# Designing a minibinder against SoxS

A phenylalanine on a helix of the regulatory protein SoxS, from Rhodobacterales, sat at the centre of this target site, surrounded by side chains of an 80-residue minibinder. Every structure and binding outcome described here was computed rather than measured.

Target sequence: MARIAERLLGGCALALGFAAVGPAPAAAAELSMLMVEQPGCHYCARFDDEIAPKWPKTDEGRAAPLQRMRLGAEPPAGVTLDAPPPLTPTFVVLVDGTEHGRLVGYPGEDFFWPMIAQLIERAGTDLTTDQTEATP

Starting binder: QELEFSERERRFYRRMLRAFDRMADRNVRRRLGPAALADPRVRALIRRKRRALEESFGLGRSPDPQAFFVAFERAIQALA

Modelled complex:
């Protein structure tokens, strides 16, 4: 969806052979995980202790790199949320910056993994379904 | 007649039940000590909570996961 539109935005891409400067590639959508946090948040601290150090080393974390924002702040540029986050921590799975699911609260390390993995898989299924229908 | 679940949904429910088992074991050990895993009151509480989770999944529902986790931790602490 947004990835196809990104191709159209690229215009006159210059492919100089080594590092093309041009439109965003038509590759798979970019997933990310946005963590809404605040100072003194007990369950935010638990996530930082139990999950965050492992996140970039996992399939989930490589697929959906971690971003952060403060509760009550404006979302990072290019991010669209369905609603203001109601508490901290809140985890939002983003597809090209657009919300495709959220986990409100940190349910401990044991529940976190299957729950966040399901959100990431559902976001990927939505993209695969769109790509399958769009591909001749 | 039970609800028909996709393979992904059934896999997710199995993962959640295994996660519950690990969470329960970890919390009992941390809050009450490992000997408490044999305590009939602790075992009965774990069975009740696990059954509640299974029944919710059978209806195609999931409890609020943080609320479920916090309620379980508090229930274990009350047995201390």

That residue, Phe111, formed a nonpolar patch with the target's Pro107, Pro114 and Met115, bordered by the acidic Glu109 and Asp110. Binder helix 1 lay across the patch and its border, while helix 4 reached the target's Gly105 to Gly108 loop and Arg46. Each step mutated the baseline, meaning the best design so far.

## 1. Gln66 to Glu, Glu73 to Lys

Against the target, this form was predicted to perform worse than the baseline. On binder helix 4, Gln66 had hydrogen-bonded to the backbone of target Tyr106, and Glu73 had formed a salt bridge with target Arg46. Neither replacement held a steady contact, probably because glutamate lacks the amide's hydrogen-bond donor and lysine shares arginine's charge.

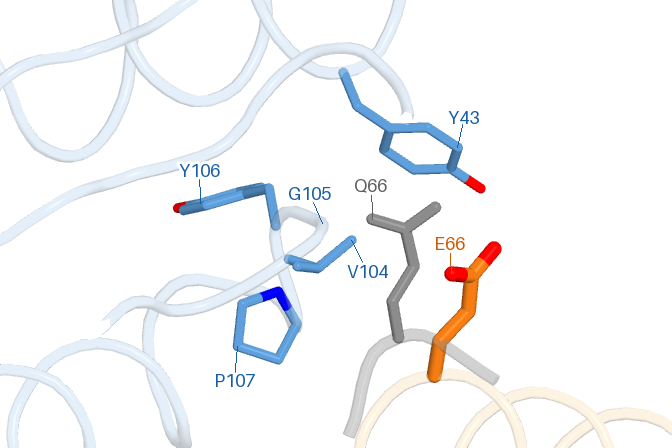
Gln66 to Glu, with the old side chain gray, the new one orange, and target residues including Gly105 and Tyr106 blue. Dashes in these pictures mark polar contacts in a single prediction; only those that persist from model to model count as bonds in the text.

## 2. Met16 to Arg, Phe69 to Trp

With these mutations, the modelled complex formed far less readily, and no reliable pose emerged. Binder Met16, on helix 1, had nestled against target Phe111, Pro114 and Met115, while Phe69, on helix 4, had met target Arg46, Pro107 and Gly108. Burying a charge or enlarging the ring could each have been costly.

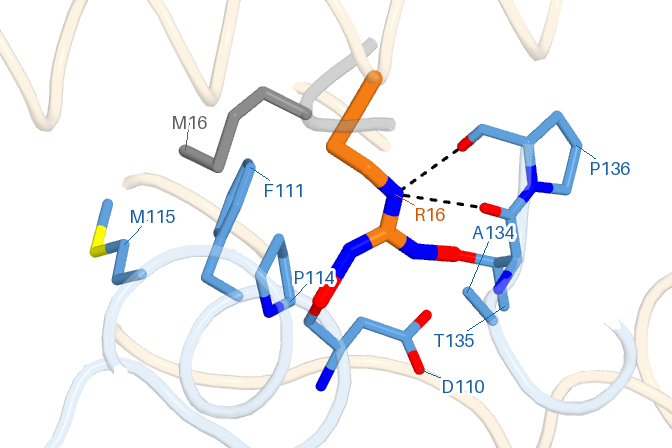
Met16 to Arg beside target Phe111, Pro114 and Met115.

## 3. Phe12 to Asp, Met16 to Leu

Predicted binding strength was far lower than for the baseline, and the binder could not be placed with confidence. Its Phe12, on helix 1, had covered target Pro114, Met115 and Gln118. A small, charged aspartate seemed ill suited to that largely nonpolar surface, though branched leucine may also have fitted worse than flexible methionine.

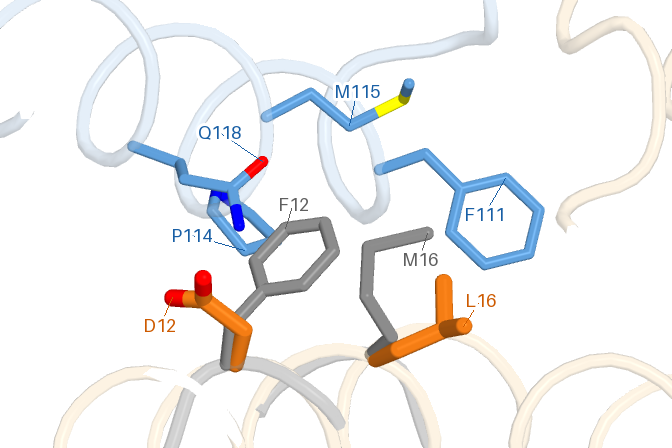
Phe12 to Asp and Met16 to Leu, laid onto the earlier pose near target Phe111, Pro114, Met115 and Gln118.

## 4. Arg8 to Gln, Glu73 to Met

The computed effect on binding was unfavorable. Arg8, on binder helix 1, had hydrogen-bonded to target Thr125 and rested against target Arg122 despite their like charges; glutamine only grazed that area. Methionine at 73 gave up the salt bridge to target Arg46. Any relief from repulsion apparently failed to cover these losses.

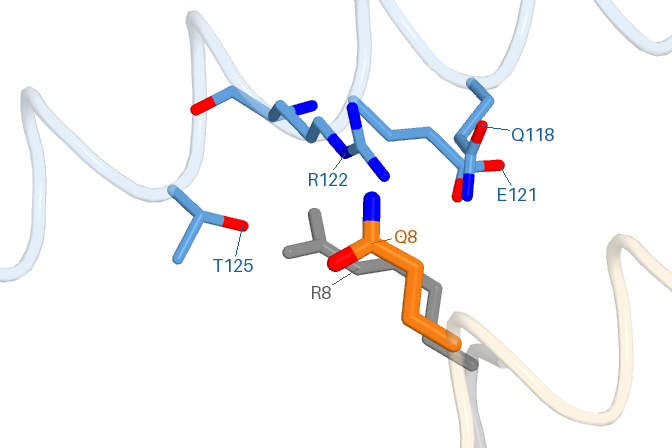
Arg8 to Gln near target Gln118, Glu121, Arg122 and Thr125.

## 5. Arg26 to Met, Phe69 to Tyr

Modelling suggested that the binder lost much of its affinity, leaving no dependable pose. Arg26, on binder helix 1, had formed salt bridges with target Glu109 and Asp110, which neutral methionine cannot do. Tyrosine added a hydroxyl to a ring that had lain against the target loop, so either mutation might have been responsible.

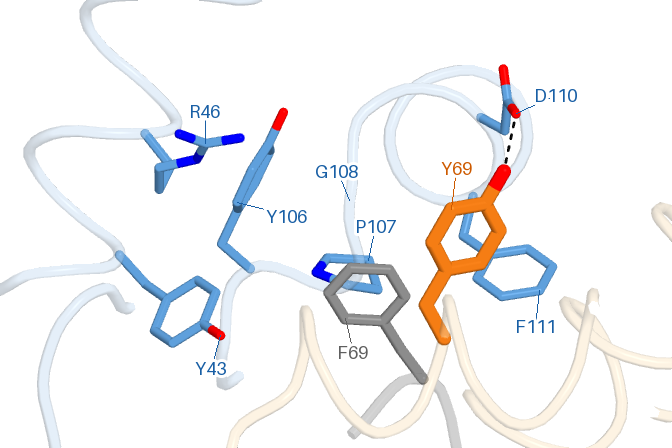
Phe69 to Tyr near target Arg46, Pro107 and Gly108.

## 6. Arg8 to Asn, Phe20 to Ile

This form was predicted to perform far worse than the baseline, and its placement was uncertain. Phe20, on binder helix 1, had pressed against target Phe111. Isoleucine lacks that aromatic face, and asparagine may have been too short to reach target Thr125 as Arg8 had.

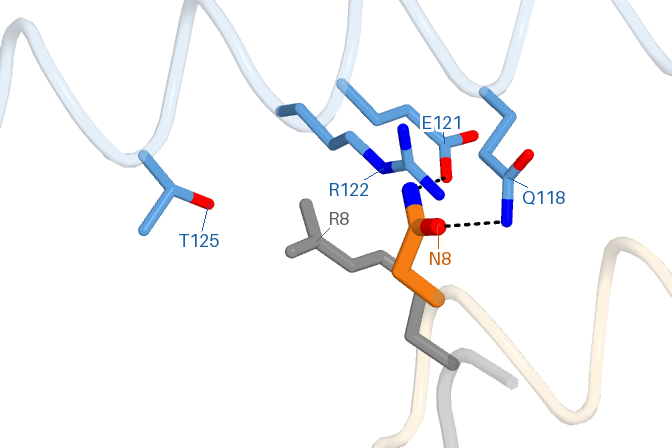
Arg8 to Asn near target Arg122 and Thr125.

## 7. Ala19 to Asn, Phe69 to His

Upon these mutations, the complex was expected to form far less readily, and no convincing arrangement appeared. Ala19, on binder helix 1, had fitted against target Asp110 and Phe111, perhaps leaving little room for asparagine. Histidine also brought polarity to a position that had met target Pro107.

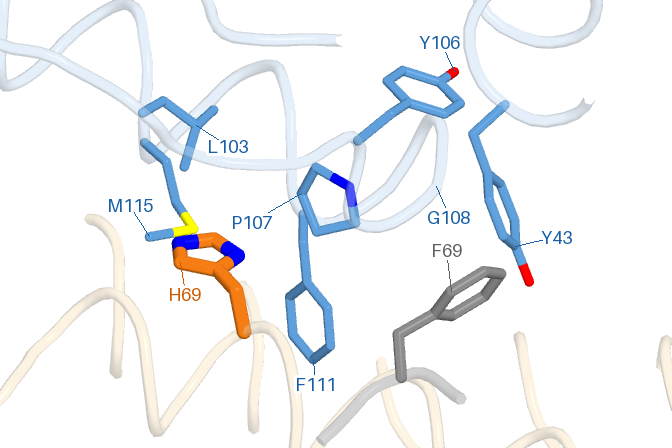
Phe69 to His, laid onto the earlier pose near target Pro107, Gly108 and Phe111.

## 8. Arg15 to Leu, Phe20 to Leu

Computed binding strength fell far below the baseline's, with no trustworthy pose. These binder helix 1 residues had contacted target Pro114 and Phe111, respectively. Another aliphatic replacement for Phe20 had fared badly, hinting that the ring mattered, although the lost length and charge of Arg15 could also have contributed.

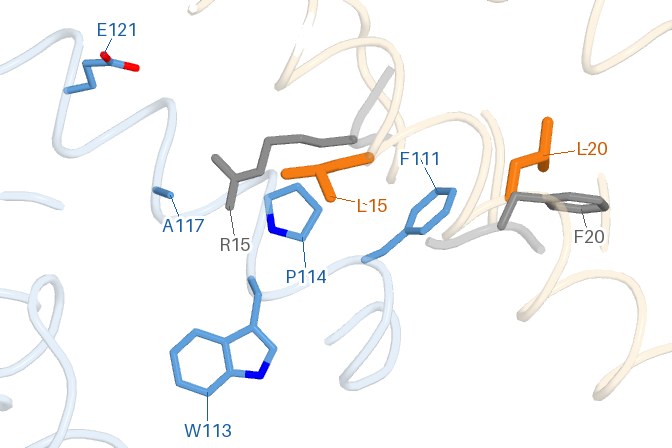
Arg15 to Leu and Phe20 to Leu near target Phe111 and Pro114.

## 9. Ser62 to Glu, Phe69 to Leu

The predicted effect on binding was favorable, and both mutations entered the baseline. Ser62, in a binder loop, had made no steady target contact; glutamate brushed target Gln118 and Arg122, possibly drawn by the latter's positive charge. Leu69 kept the packing against target Pro107 but not Arg46 or Gly108. An aromatic ring thus seemed dispensable there, though neither mutation could be credited alone.

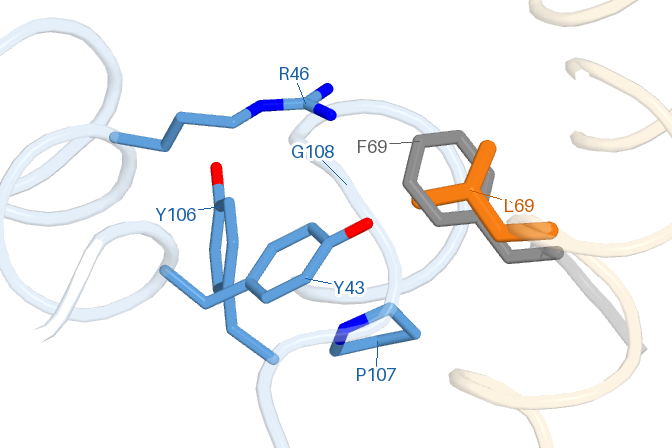
Phe69 to Leu near target Arg46, Pro107 and Gly108.

## 10. Met23 to Lys, Leu69 to Ile

Modelling suggested a large loss of affinity and gave no reliable pose. Met23, on binder helix 1, had lain against target Asp110 and Phe111, so lysine may have put a charge too near the ring. Isoleucine branches closer to the backbone than leucine and could have disturbed the fit against target Pro107.

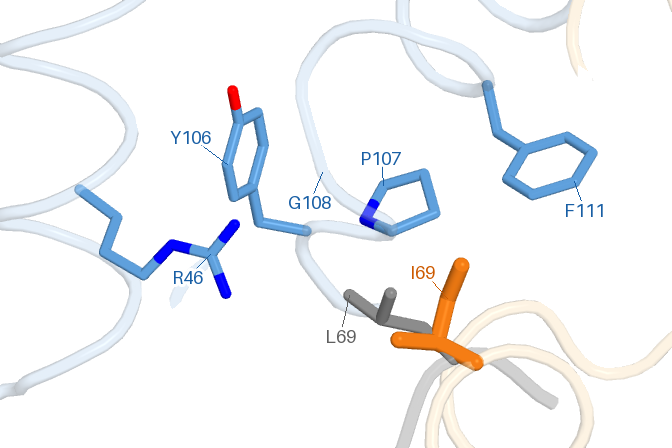
Leu69 to Ile near target Pro107 and Phe111.

## 11. Pro63 to Leu, Pro65 to Gly

Against the target, this form was predicted to outperform the baseline, which it replaced. Pro63, in the binder loop, had lacked a steady target contact, whereas leucine reached target Phe111. On helix 4, Pro65 had rested on target Pro107 and Met115; glycine only skimmed Pro107 and Phe111. Binder Val70 also gained packing against target Tyr43. Removing the rigid prolines may have let the backbone settle and cover more nonpolar surface.

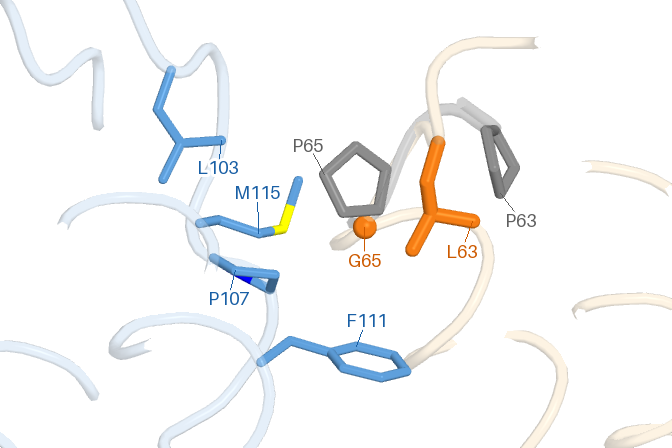
Pro63 to Leu and Pro65 to Gly near target Pro107, Phe111 and Met115.

## 12. Met16 to Ala, Gln66 to Leu

With these mutations, the modelled complex formed far less readily, and its geometry was uncertain. Alanine was probably too small to fill Met16's place among target Phe111, Pro114 and Met115. Leucine could not reproduce the hydrogen bond from binder Gln66 to the backbone of target Tyr106.

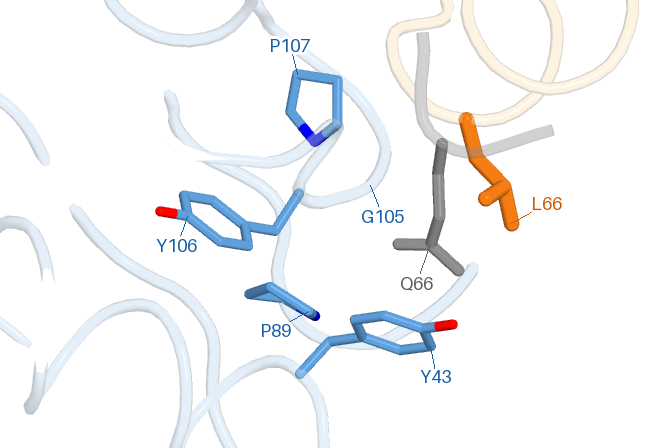
Gln66 to Leu near target Tyr43, Gly105 and Tyr106.

## 13. Arg8 to Ala, Phe68 to Gln

Predicted binding strength was far lower than for the baseline. Binder Arg8 by now touched the target only lightly, as did alanine. Phe68, on helix 4, had packed against target Phe111, but glutamine held no steady contact. Binder Leu53, Gln66 and Leu69 also lost packing against target Phe111, Gly105 and Pro107, respectively, suggesting a wider loosening.

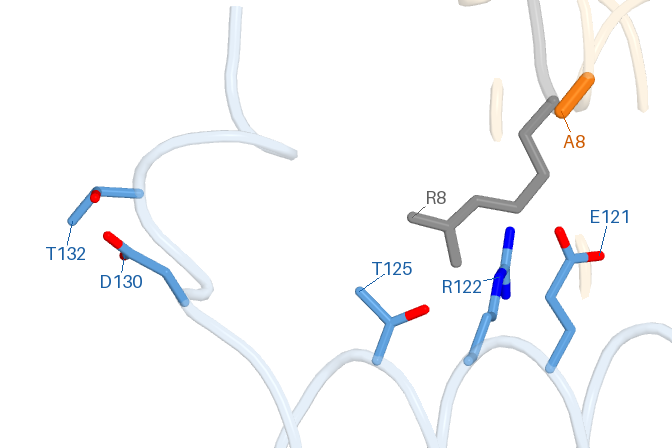
Arg8 to Ala near target Glu121, Arg122 and Thr125.

## 14. Phe12 to Trp, Arg15 to Asn

The computed effect on binding was strongly unfavorable. Tryptophan kept Phe12's contact with target Gln118 but lost Pro114 and Met115, and asparagine scarcely reached Pro114. The pose shifted, bringing binder Arg61 to target Glu99 and His100 while binder Leu53 left target Phe111. Those new contacts apparently did not repay the lost central packing.

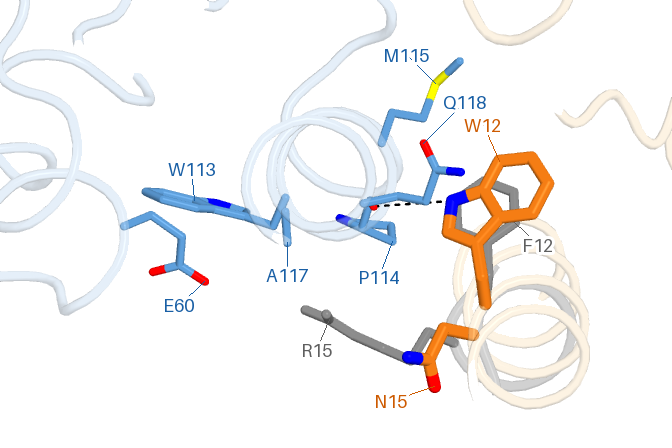
Phe12 to Trp and Arg15 to Asn near target Pro114, Met115 and Gln118.

## 15. Met23 to Phe, Gly65 to Leu

Modelling suggested that the binder lost a great deal of affinity. Phe23 retained contact with target Asp110 and Phe111, and Leu65 packed against target Phe111 and Met115. However, binder Leu53 lost Phe111, and Gln66 lost its hydrogen bond to the target backbone. The added bulk may have crowded out existing interactions.

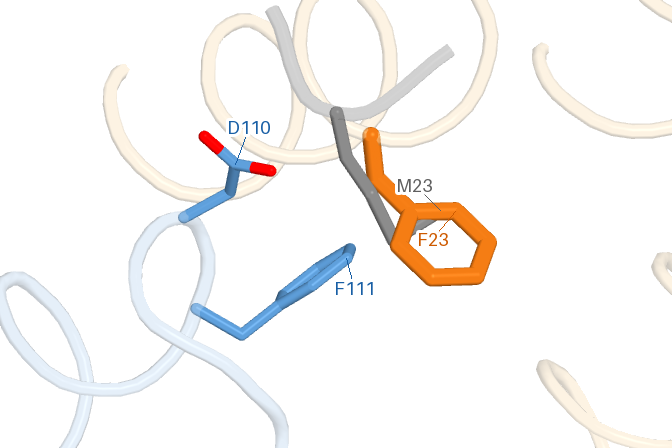
Met23 to Phe beside target Asp110 and Phe111.

## 16. Phe20 to Ile, Val70 to Ile

This form was predicted to perform far worse than the baseline. Ile20 still met target Phe111, and Ile70, on helix 4, still met target Tyr43. Binder Leu53 and Gln66 lost packing against target Phe111 and Gly105, respectively, but the contacts did not fully explain so large a drop.

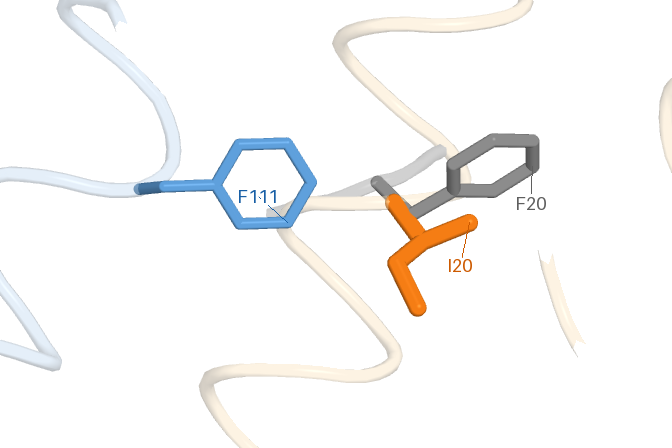
Phe20 to Ile beside target Phe111.

## 17. Arg8 to Leu, Met16 to Phe

Upon these mutations, the complex was expected to form far less readily. Leu8 leaned on target Arg122, while Phe16 kept target Phe111 and Met115 but lost Pro114. The binder shifted, perhaps to accommodate the rigid ring. Its Arg61 found new polar partners, but its Arg22 lost a salt bridge to target Asp110 and its Gln66 lost the hydrogen bond to target Tyr106.

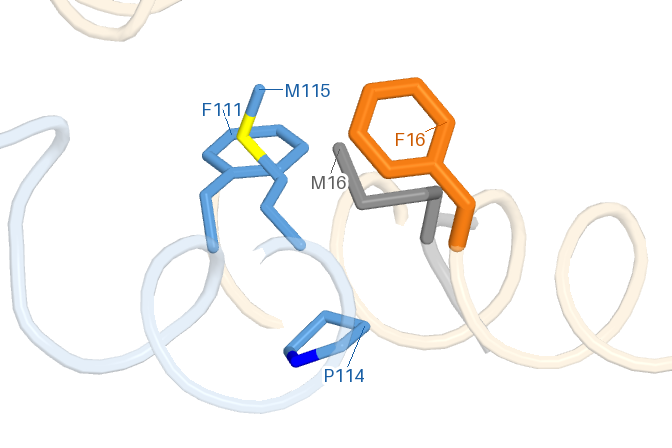
Met16 to Phe near target Phe111, Pro114 and Met115.

## What SoxS wants from a binder

The best design came from step 11 and carried Ser62 to Glu, Pro63 to Leu, Pro65 to Gly and Phe69 to Leu. It was predicted to bind far better than the start, with a confidently modelled interface.

Final binder: QELEFSERERRFYRRMLRAFDRMADRNVRRRLGPAALADPRVRALIRRKRRALEESFGLGRELDGQAFLVAFERAIQALA

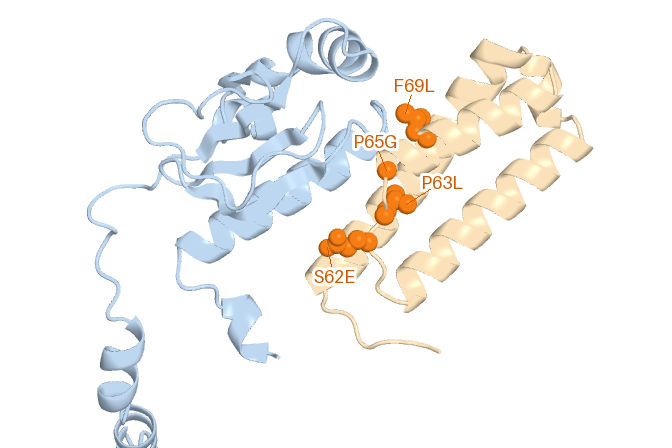
The final complex, with the target pale blue, the binder pale orange and side chains that differ from the start as orange spheres.

The predictions favored a nonpolar enclosure for target Phe111, built from binder Met16, Ala19, Phe20, Met23, Leu53, Leu63 and Phe68, with Phe12 covering target Pro114 and Met115. Around it they favored complementary charges: binder Arg22 and Arg26 at the acidic border, Arg11 opposite target Glu121, and Glu73 opposite target Arg46. Helix 4 did best with a hydrogen-bonding glutamine at 66, leucine at 69 against target Pro107, valine at 70 against target Tyr43, and glycine at 65 alongside the loop's Leu63.

Because mutations came in pairs, lessons about single positions remain inferences. Within that limit, the predictions argued against putting charged or polar groups into the enclosure, resizing side chains that already fitted at 12, 16 and 20, or giving up the polar contacts at 66 and 73. They favored preserving helix 1 while refining helix 4 and the loop leading into it.